# Nanobody variants against a thioredoxin domain-containing protein

The target was a thioredoxin domain-containing protein from Xanthomonadaceae.

Target sequence: MRGRWLAVIATAAAAGVLAGQWAGGHFAAPPSPDLAGMAPGGAVEGQRLPDDMTLSLRDGRPLRLAELRGRPLLINVWASWCAPCIEEMPELAAFSAEQGETGVRVIGLALDTPEAVEAFLARVPVPYPIAIEPPGPADSSVALGNARGLLPYTVLIDADGRLHKRKLGPFAPGEIAGWAHRAN

Starting nanobody, numbered sequentially rather than by an antibody scheme: EVQLVESGGGVVQPGGSLRLSCAASGFTGIIEAMYWYRQAAGIERELIASITRAGDTYYVDSVKGRFTISRDNSENTMYLQMNSLRAEDTGLYYCTAFIELTPGDPIAMQRYWGQGTLVTVSS

Backbone model:
Amino acid sequence: MRGRWLAVIATAAAAGVLAGQWAGGHFAAPPSPDLAGMAPGGAVEGQRLPDDMTLSLRDGRPLRLAELRGRPLLINVWASWCAPCIEEMPELAAFSAEQGETGVRVIGLALDTPEAVEAFLARVPVPYPIAIEPPGPADSSVALGNARGLLPYTVLIDADGRLHKRKLGPFAPGEIAGWAHRAN
Amino acid sequence: EVQLVESGGGVVQPGGSLRLSCAASGFTGIIEAMYWYRQAAGIERELIASITRAGDTYYVDSVKGRFTISRDNSENTMYLQMNSLRAEDTGLYYCTAFIELTPGDPIAMQRYWGQGTLVTVSS
């Protein structure tokens, strides 16, 4: 592996413009540094989510978030390899199970592969729906205000479909119910 | 500053091979997961392969059996061996990594992106 730069050096003389080819070459691409890891878009507190925002459930069916309006919606963004995400899931499951027909809806958004999610949920089932999406620069969590791609990441969306608040990092034991009901 | 730098892209004929590298630097925490994406012209980025710190791998069907992902945790480097390349494999190849937000504190992860390396498969 480490001895391969000799071949790369030989081709790098012709391709010594990799950054320049990307930034100033024949593709007229946007400036690379401002594009990478910087996504100024996405929802801010108080902003209504797009009417057409749709998640893909585990079985592939679409879940349109606008059709869930009328109740608060908690979306927990996680991955099966993310230890702090996993550690908070029992609390999310308990919270979800305590919600009635008018309570907070809970949905998990896995930024992960279908195979990993199915293997994990076979061992650790949860009582709320799970959507699956590969992580990407414009994945659904970015639209929910997660431009930096943090995990775990949780948003509370009010009954009108507006982003009410967000949580970076895991909930402490017992924290979810108070957090989901605080006005701020 | 965290940086992910891809290398190893180039021009190759159909049926050929390339090996991509993604080197991560500028941090002191643990990389929990790494991914390769491909972006063809006019198409959204698509996940093609992933690998966790524990070595669990995933591939989309279009590359299974042709591509192999691996990582060297001691050098914070991920590799993608691409064999039996086809014209449809042409595109920009990006790496991503989820890295501990605070080193030594497993409370949260942050995602970082590389700039991409161009792979062109043409005769």

All structures and binding effects described here were computed, not measured.

## Trial 1. F98N

With F98N in CDR3, the nanobody was predicted to bind far worse. F98 had rested against target W81, P135 and L151, a hydrophobic group well suited to a phenyl ring. The asparagine variant could not be placed on the target with confidence, probably because a short polar amide covered this surface poorly and was costly to bury. The starting design remained the parent sequence.

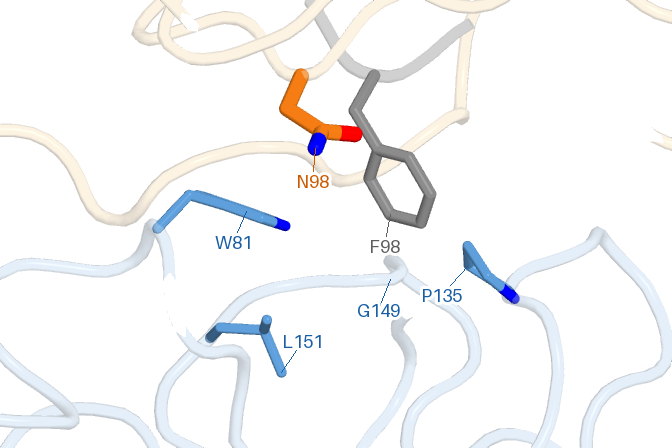
F98N with target W81, P135, G149 and L151; close-ups show the old side chain in gray, the new one in orange and target residues in blue. Throughout, dashed lines are the polar contacts of just the one model drawn; the text counts only contacts that most of the models share.

## Trial 2. I107F+Q110W

The CDR3 pair I107F+Q110W made binding far less likely, by the model, and was dropped. I107 had touched target P170, while Q110 had hydrogen-bonded to target R148 and lain against R148 and L150. No reliable complex emerged. Two bulky rings may have crowded the interface, and the glutamine amide was gone, but neither mutation could be blamed separately.

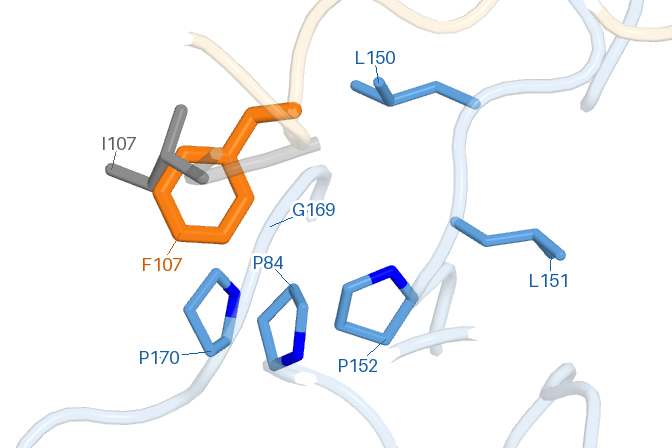
I107F with target P84, L150, L151 and P170.

## Trial 3. Q110R+R111A

Predicted binding was far worse after Q110R+R111A, both in CDR3, so the parent sequence stood. Binder R110 still touched target L150, but it replaced the hydrogen bond to target R148 with a positive charge close to that arginine.

Binder R111 had formed a salt bridge with target D139 and hydrogen bonds to the backbone of G136, R148 and G149. In the shifted complex, A111 kept only the packing and backbone bond with G149, while binder Y37 gained a contact with target P134. Charge repulsion and lost polar contacts were both plausible causes, which this trial alone could not separate.

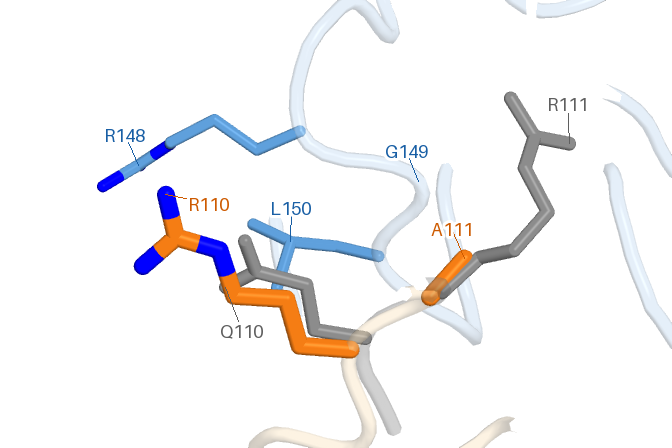
Q110R+R111A with target R148, G149 and L150, the old binder superimposed on the new pose.

## Trial 4. A33Y

A33Y, in CDR1, left the nanobody far less likely to bind, by the model, and was not kept. The methyl group of A33 had sat directly against target W81, and the tyrosine variant had no dependable placement. A site that an alanine could already reach probably had little room for a phenol ring.

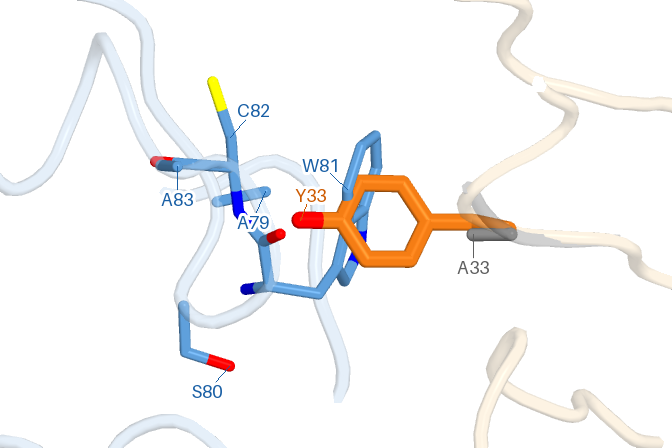
A33Y with target S80, W81 and C82, the variant superimposed on the earlier design's pose.

## Trial 5. T52F

The CDR2 mutation T52F was predicted to bind worse, and threonine stayed. Both side chains contacted target W81, although the binder sat differently with phenylalanine. The larger ring brought no new partner, but the contacts did not otherwise explain the decline.

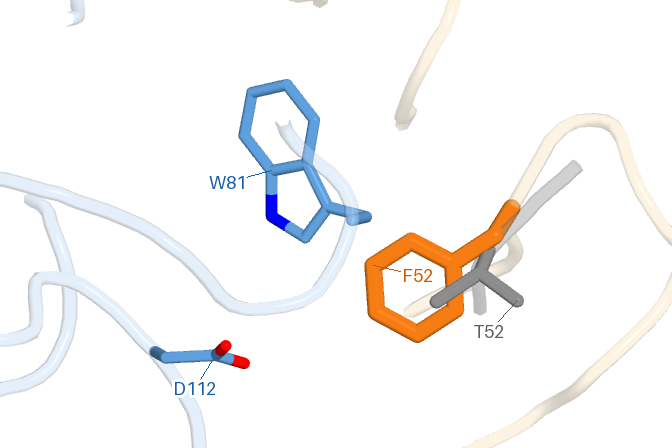
T52F with target W81 and D112.

## Trial 6. F98M+R111W

Combining F98M+R111W in CDR3 gave far worse predicted binding, and neither mutation was retained. F98 had covered target W81, P135 and L151, and R111 had tied the loop to target D139 and nearby backbone. The variant yielded no trustworthy complex. Methionine preserved hydrophobic character, whereas tryptophan put a rigid, uncharged ring in a polar site. R111W was thus the stronger suspect on chemical grounds, although it was not tested alone.

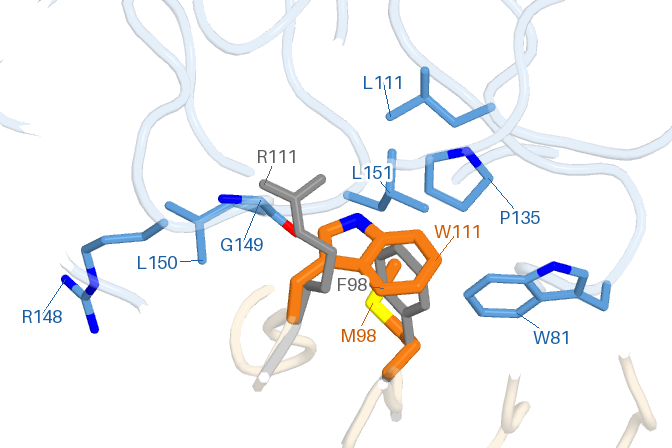
F98M+R111W with target W81, P135, R148 and L151, the variant superimposed on the earlier design's pose.

## Trial 7. E32G

With E32G in CDR1, the nanobody was predicted to bind better. E32 had leaned against target W81, which glycine only grazed. The binder also settled differently, losing the contacts of its L47 with target P134 and its W113 with target G136.

The gain therefore came despite lost contacts. Removing a carboxylate from beside the indole may have reduced the cost of shedding water, or glycine may have let the loop take a more suitable shape. The E32G variant became the parent sequence.

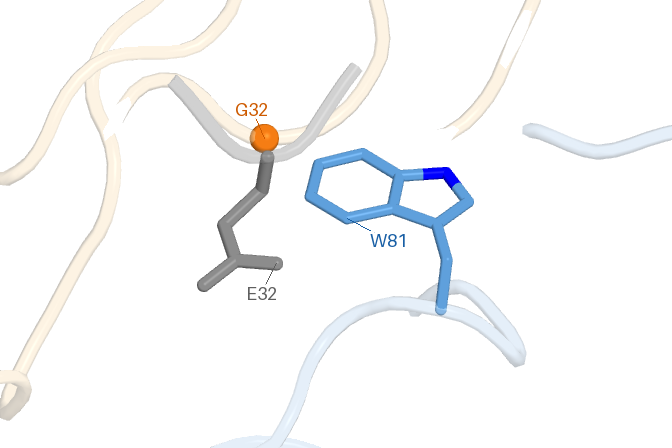
E32G with target W81, the old binder superimposed on the new pose.

## Trial 8. G32L+M109L

G32L+M109L, spanning CDR1 and CDR3, was far less likely to bind, by the model, and was set aside. In the parent sequence, G32 had only brushed target W81, while M109 had lain against it and shared a backbone hydrogen bond with target L151. The variant's placement was too uncertain to interpret. Restored bulk at position 32 or a branched side chain at 109 could each have disturbed the fit around the tryptophan.

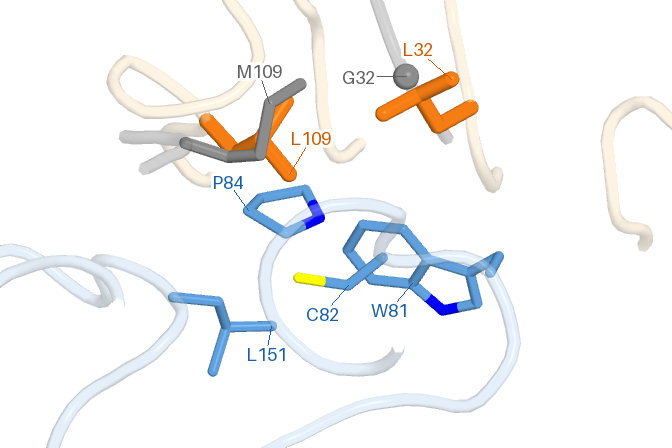
G32L+M109L with target W81, C82, P84 and L151.

## Trial 9. Y112L

Predicted binding worsened with Y112L in CDR3, so tyrosine was retained. Neither residue made a consistent contact with the target. The binder moved, and its W113 regained target G136, but this did not account for the result. The tyrosine may have helped support the shape of CDR3 from outside the interface.

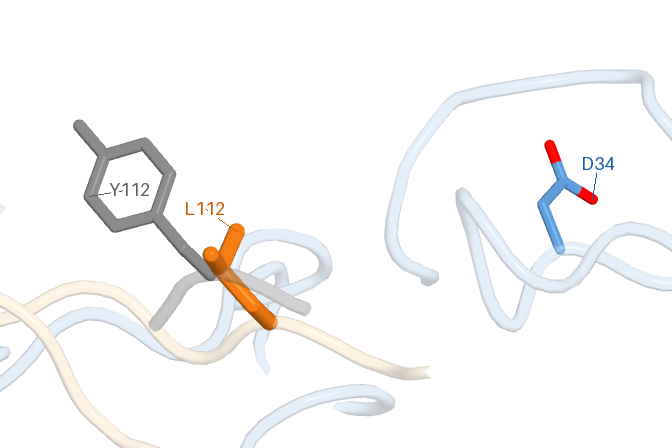
Y112L with target D34.

## Trial 10. P103L+M109F

The CDR3 pair P103L+M109F made binding more likely, by the model. M109 had touched target W81, whereas F109 reached W81, C82 and P84 and kept the backbone hydrogen bond to target L151. Binder position 103 had no persistent contact before or after, and binder W113 picked up target G136 as the complex adjusted.

A broad aromatic face seemed a good match for this nonpolar patch. Still, replacing a proline could also have changed the loop, so the credit belonged to the pair. Both mutations joined E32G in the parent sequence.

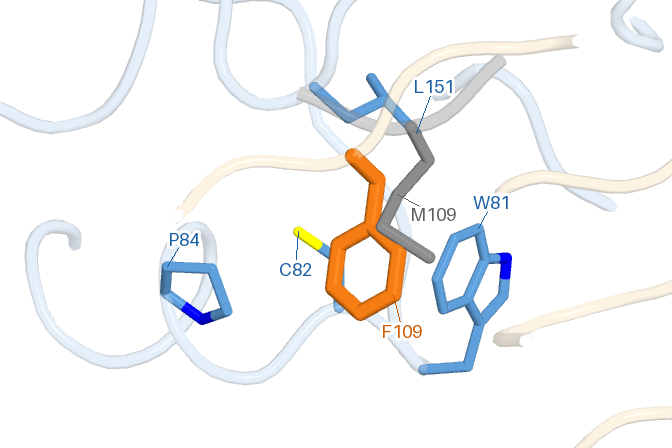
M109F with target W81, C82, P84 and L151.

## Trial 11. F98Y

F98Y in CDR3 left predicted binding about the same. Despite a change in the binder's placement, tyrosine met the same target residues as phenylalanine: W81, P135 and L151. The shared ring apparently supplied what mattered, and the hydroxyl was tolerated without evident benefit. The parent sequence kept F98.

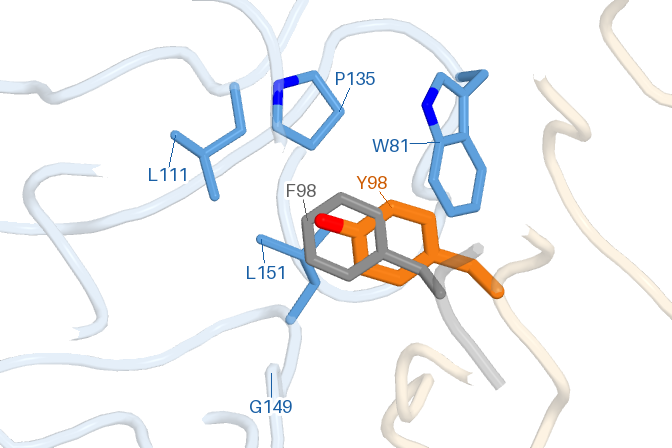
F98Y with target W81, L111, P135 and L151.

## Trial 12. R111A

With R111A alone in CDR3, the nanobody was about as likely to bind as before, by the model. The binder repositioned and lost the salt bridge to target D139 and the hydrogen bonds to target G136 and R148. Alanine retained the packing and backbone hydrogen bond with target G149.

The arginine's polar contacts thus seemed to add little, perhaps because they only repaid the cost of removing water from the charged groups. This pointed toward Q110R as the main problem in trial 3, although the parent sequence had since changed. R111 was kept.

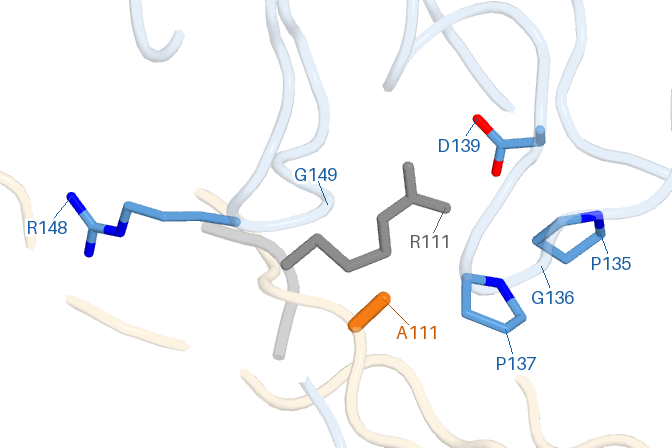
R111A with target G136, D139, R148 and G149.

## Trial 13. T52F

T52F in CDR2, now made in the updated parent sequence, was predicted to bind about equally well and was not adopted. F52 kept the contact with target W81 and added A116. As the binder shifted, its Y58 also reached target A116 and its I107 reached target P84.

These additions brought no net advantage. The same mutation had been unfavorable in trial 5, which suggested that its effect depended on the rest of the binder.

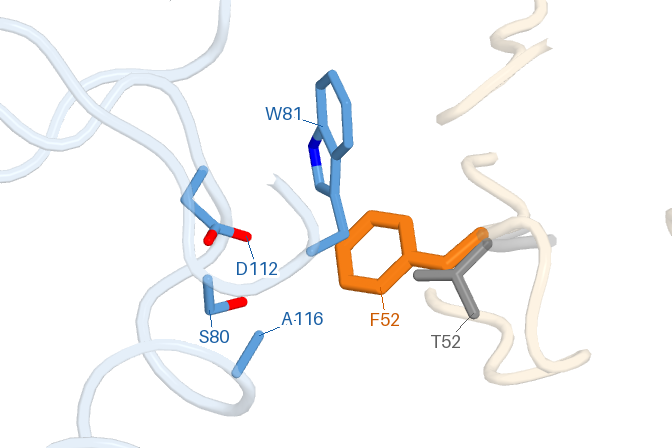
T52F with target S80, W81, D112 and A116.

## Trial 14. F109Q+Q110Y

After F109Q+Q110Y in CDR3, predicted binding was far worse, and the pair was discarded. F109 had covered target W81, C82 and P84, and Q110 had hydrogen-bonded to target R148. No convincing bound arrangement was found. The mutations put an amide at a hydrophobic site and a large ring where an amide had fitted, and either mismatch might have been enough.

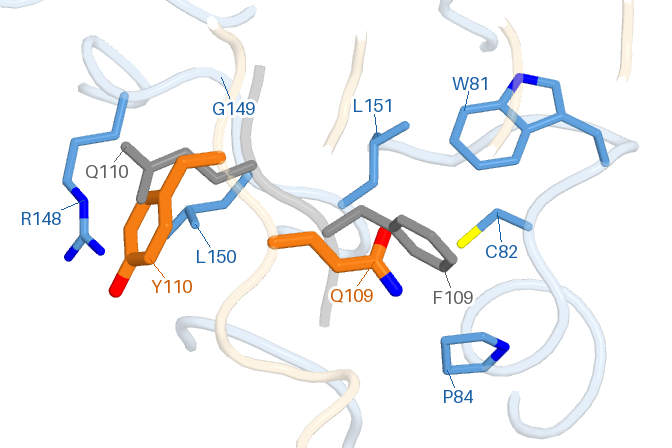
F109Q+Q110Y with target W81, C82, P84, R148 and L150, the variant superimposed on the earlier design's pose.

## Trial 15. F109P

The CDR3 mutation F109P made the nanobody far less likely to bind, by the model. In the altered complex, proline still touched target W81 and P84 and kept a backbone hydrogen bond with target L151, but it no longer reached C82. That loss looked modest beside the outcome. Proline's smaller surface and restricted backbone probably mattered as well, and F109 stayed.

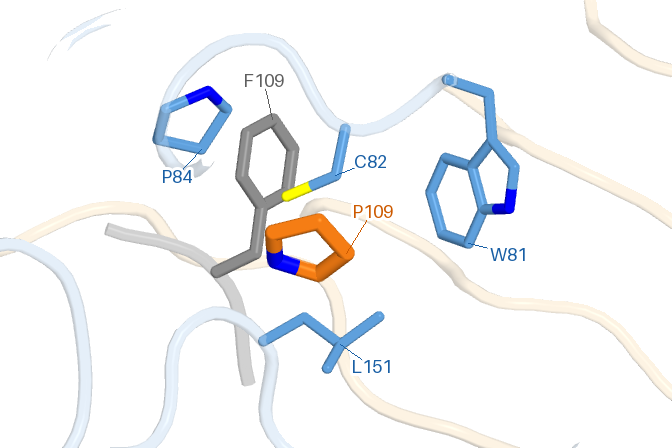
F109P with target W81, C82, P84 and L151.

## Trial 16. F98I+R111W

F98I+R111W, both in CDR3, was predicted to bind far worse and was not carried forward. The mutations removed the ring facing target W81, P135 and L151 and the charge facing target D139, and the new contacts could not be modelled reliably.

Since R111A had been tolerated, the missing salt bridge was an unlikely explanation. Tryptophan's bulk, shared with trial 6, was more plausible, though the β-branched isoleucine could also have fitted poorly.

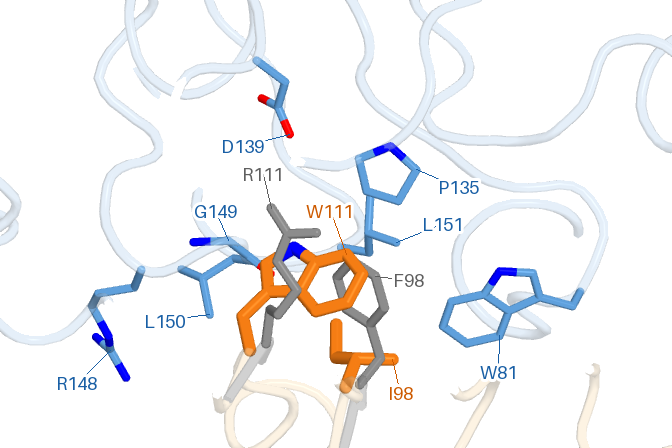
F98I+R111W with target W81, P135, D139 and L151, the variant superimposed on the earlier design's pose.

## Trial 17. F98M+L101I

With F98M+L101I in CDR3, the nanobody was predicted to bind better, and this variant became the parent sequence. M98 held on to target W81 and L151 but gave up P135. Binder I101, like the leucine before it, only skimmed target R148 and L150. The framework also resettled: binder Y37 gained packing against target P135 and G136, binder R45 met target P137, and binder W113 lost target G136.

A flexible methionine may have filled the hydrophobic site while letting the framework approach the proline-rich loop, but a contribution from L101I could not be excluded. The result also strengthened the suspicion against R111W in trial 6.

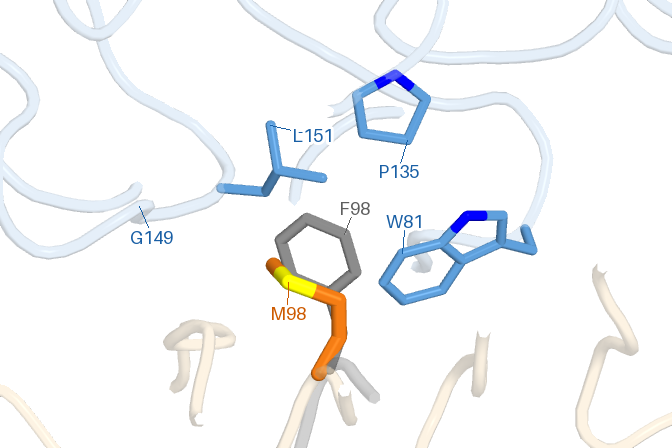
F98M with target W81, P135, G149 and L151.

## Trial 18. Y35S+P106V

Y35S+P106V, in CDR1 and CDR3 respectively, made binding far less likely, by the model, and was rejected. Binder V106 touched target P170 just as proline had. Binder Y35 had rested on target P135, whereas serine found no lasting partner. As the complex rearranged, binder Y37, R45 and T52 lost their packing against target P135, P137 and W81, respectively. These losses suggested that the tyrosine ring had helped seat the binder, although the two mutations were not separated.

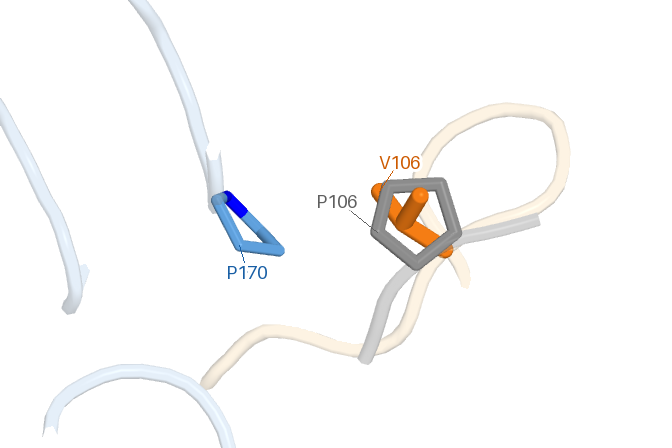
P106V with target P170, the old binder superimposed on the new pose.

## The best design and what the predictions favored

The best design came from trial 17. It carried E32G+F98M+L101I+P103L+M109F and was predicted to bind far better than the start, with a confidently modelled interface.

Final sequence: EVQLVESGGGVVQPGGSLRLSCAASGFTGIIGAMYWYRQAAGIERELIASITRAGDTYYVDSVKGRFTISRDNSENTMYLQMNSLRAEDTGLYYCTAMIEITLGDPIAFQRYWGQGTLVTVSS

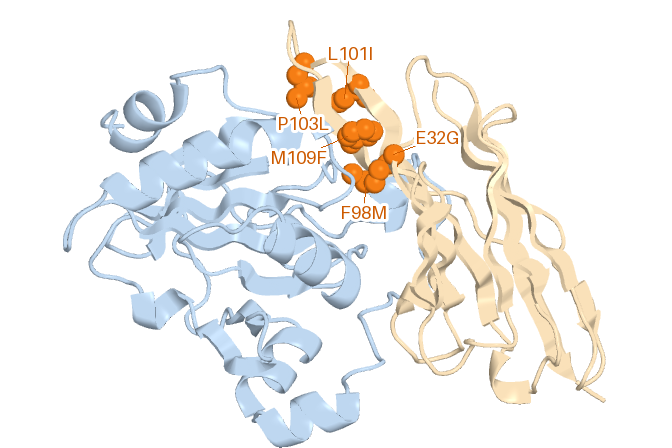
The whole final complex, with the target in pale blue, the binder in pale orange and side chains that differ from the start as orange spheres.

The predictions favored a closely fitted, mostly nonpolar surround for target W81, supplied by binder A33, T52, M98 and F109. Small residues suited positions 32 and 33, and enlarging T52 gave no benefit. Position 98 called for a sizable hydrophobic side chain, with methionine in the best design and phenylalanine or tyrosine also accepted. At 109, the favored residue was phenylalanine, spanning target W81, C82 and P84.

Along target R148 to L151, the favored designs used backbone hydrogen bonds from binder positions 109 and 111, with a neutral glutamine at 110 bonding to target R148. Arginine and alanine served about equally at 111. Binder Y35, Y37, R45 and W113 covered target P135 to P137, largely by setting aromatic rings against prolines. Around these sites, binder L47, Y58 and V60 met target W22, while binder L103 and P106 touched target L168 and P170 in the final model.

The predictions argued against a large ring at binder position 33, a short polar residue at 98, proline at 109 and leucine at 112. With less certainty, because the evidence came from paired mutations, they also disfavored positive charge or aromatic bulk at 110, tryptophan at 111 and loss of the ring at 35.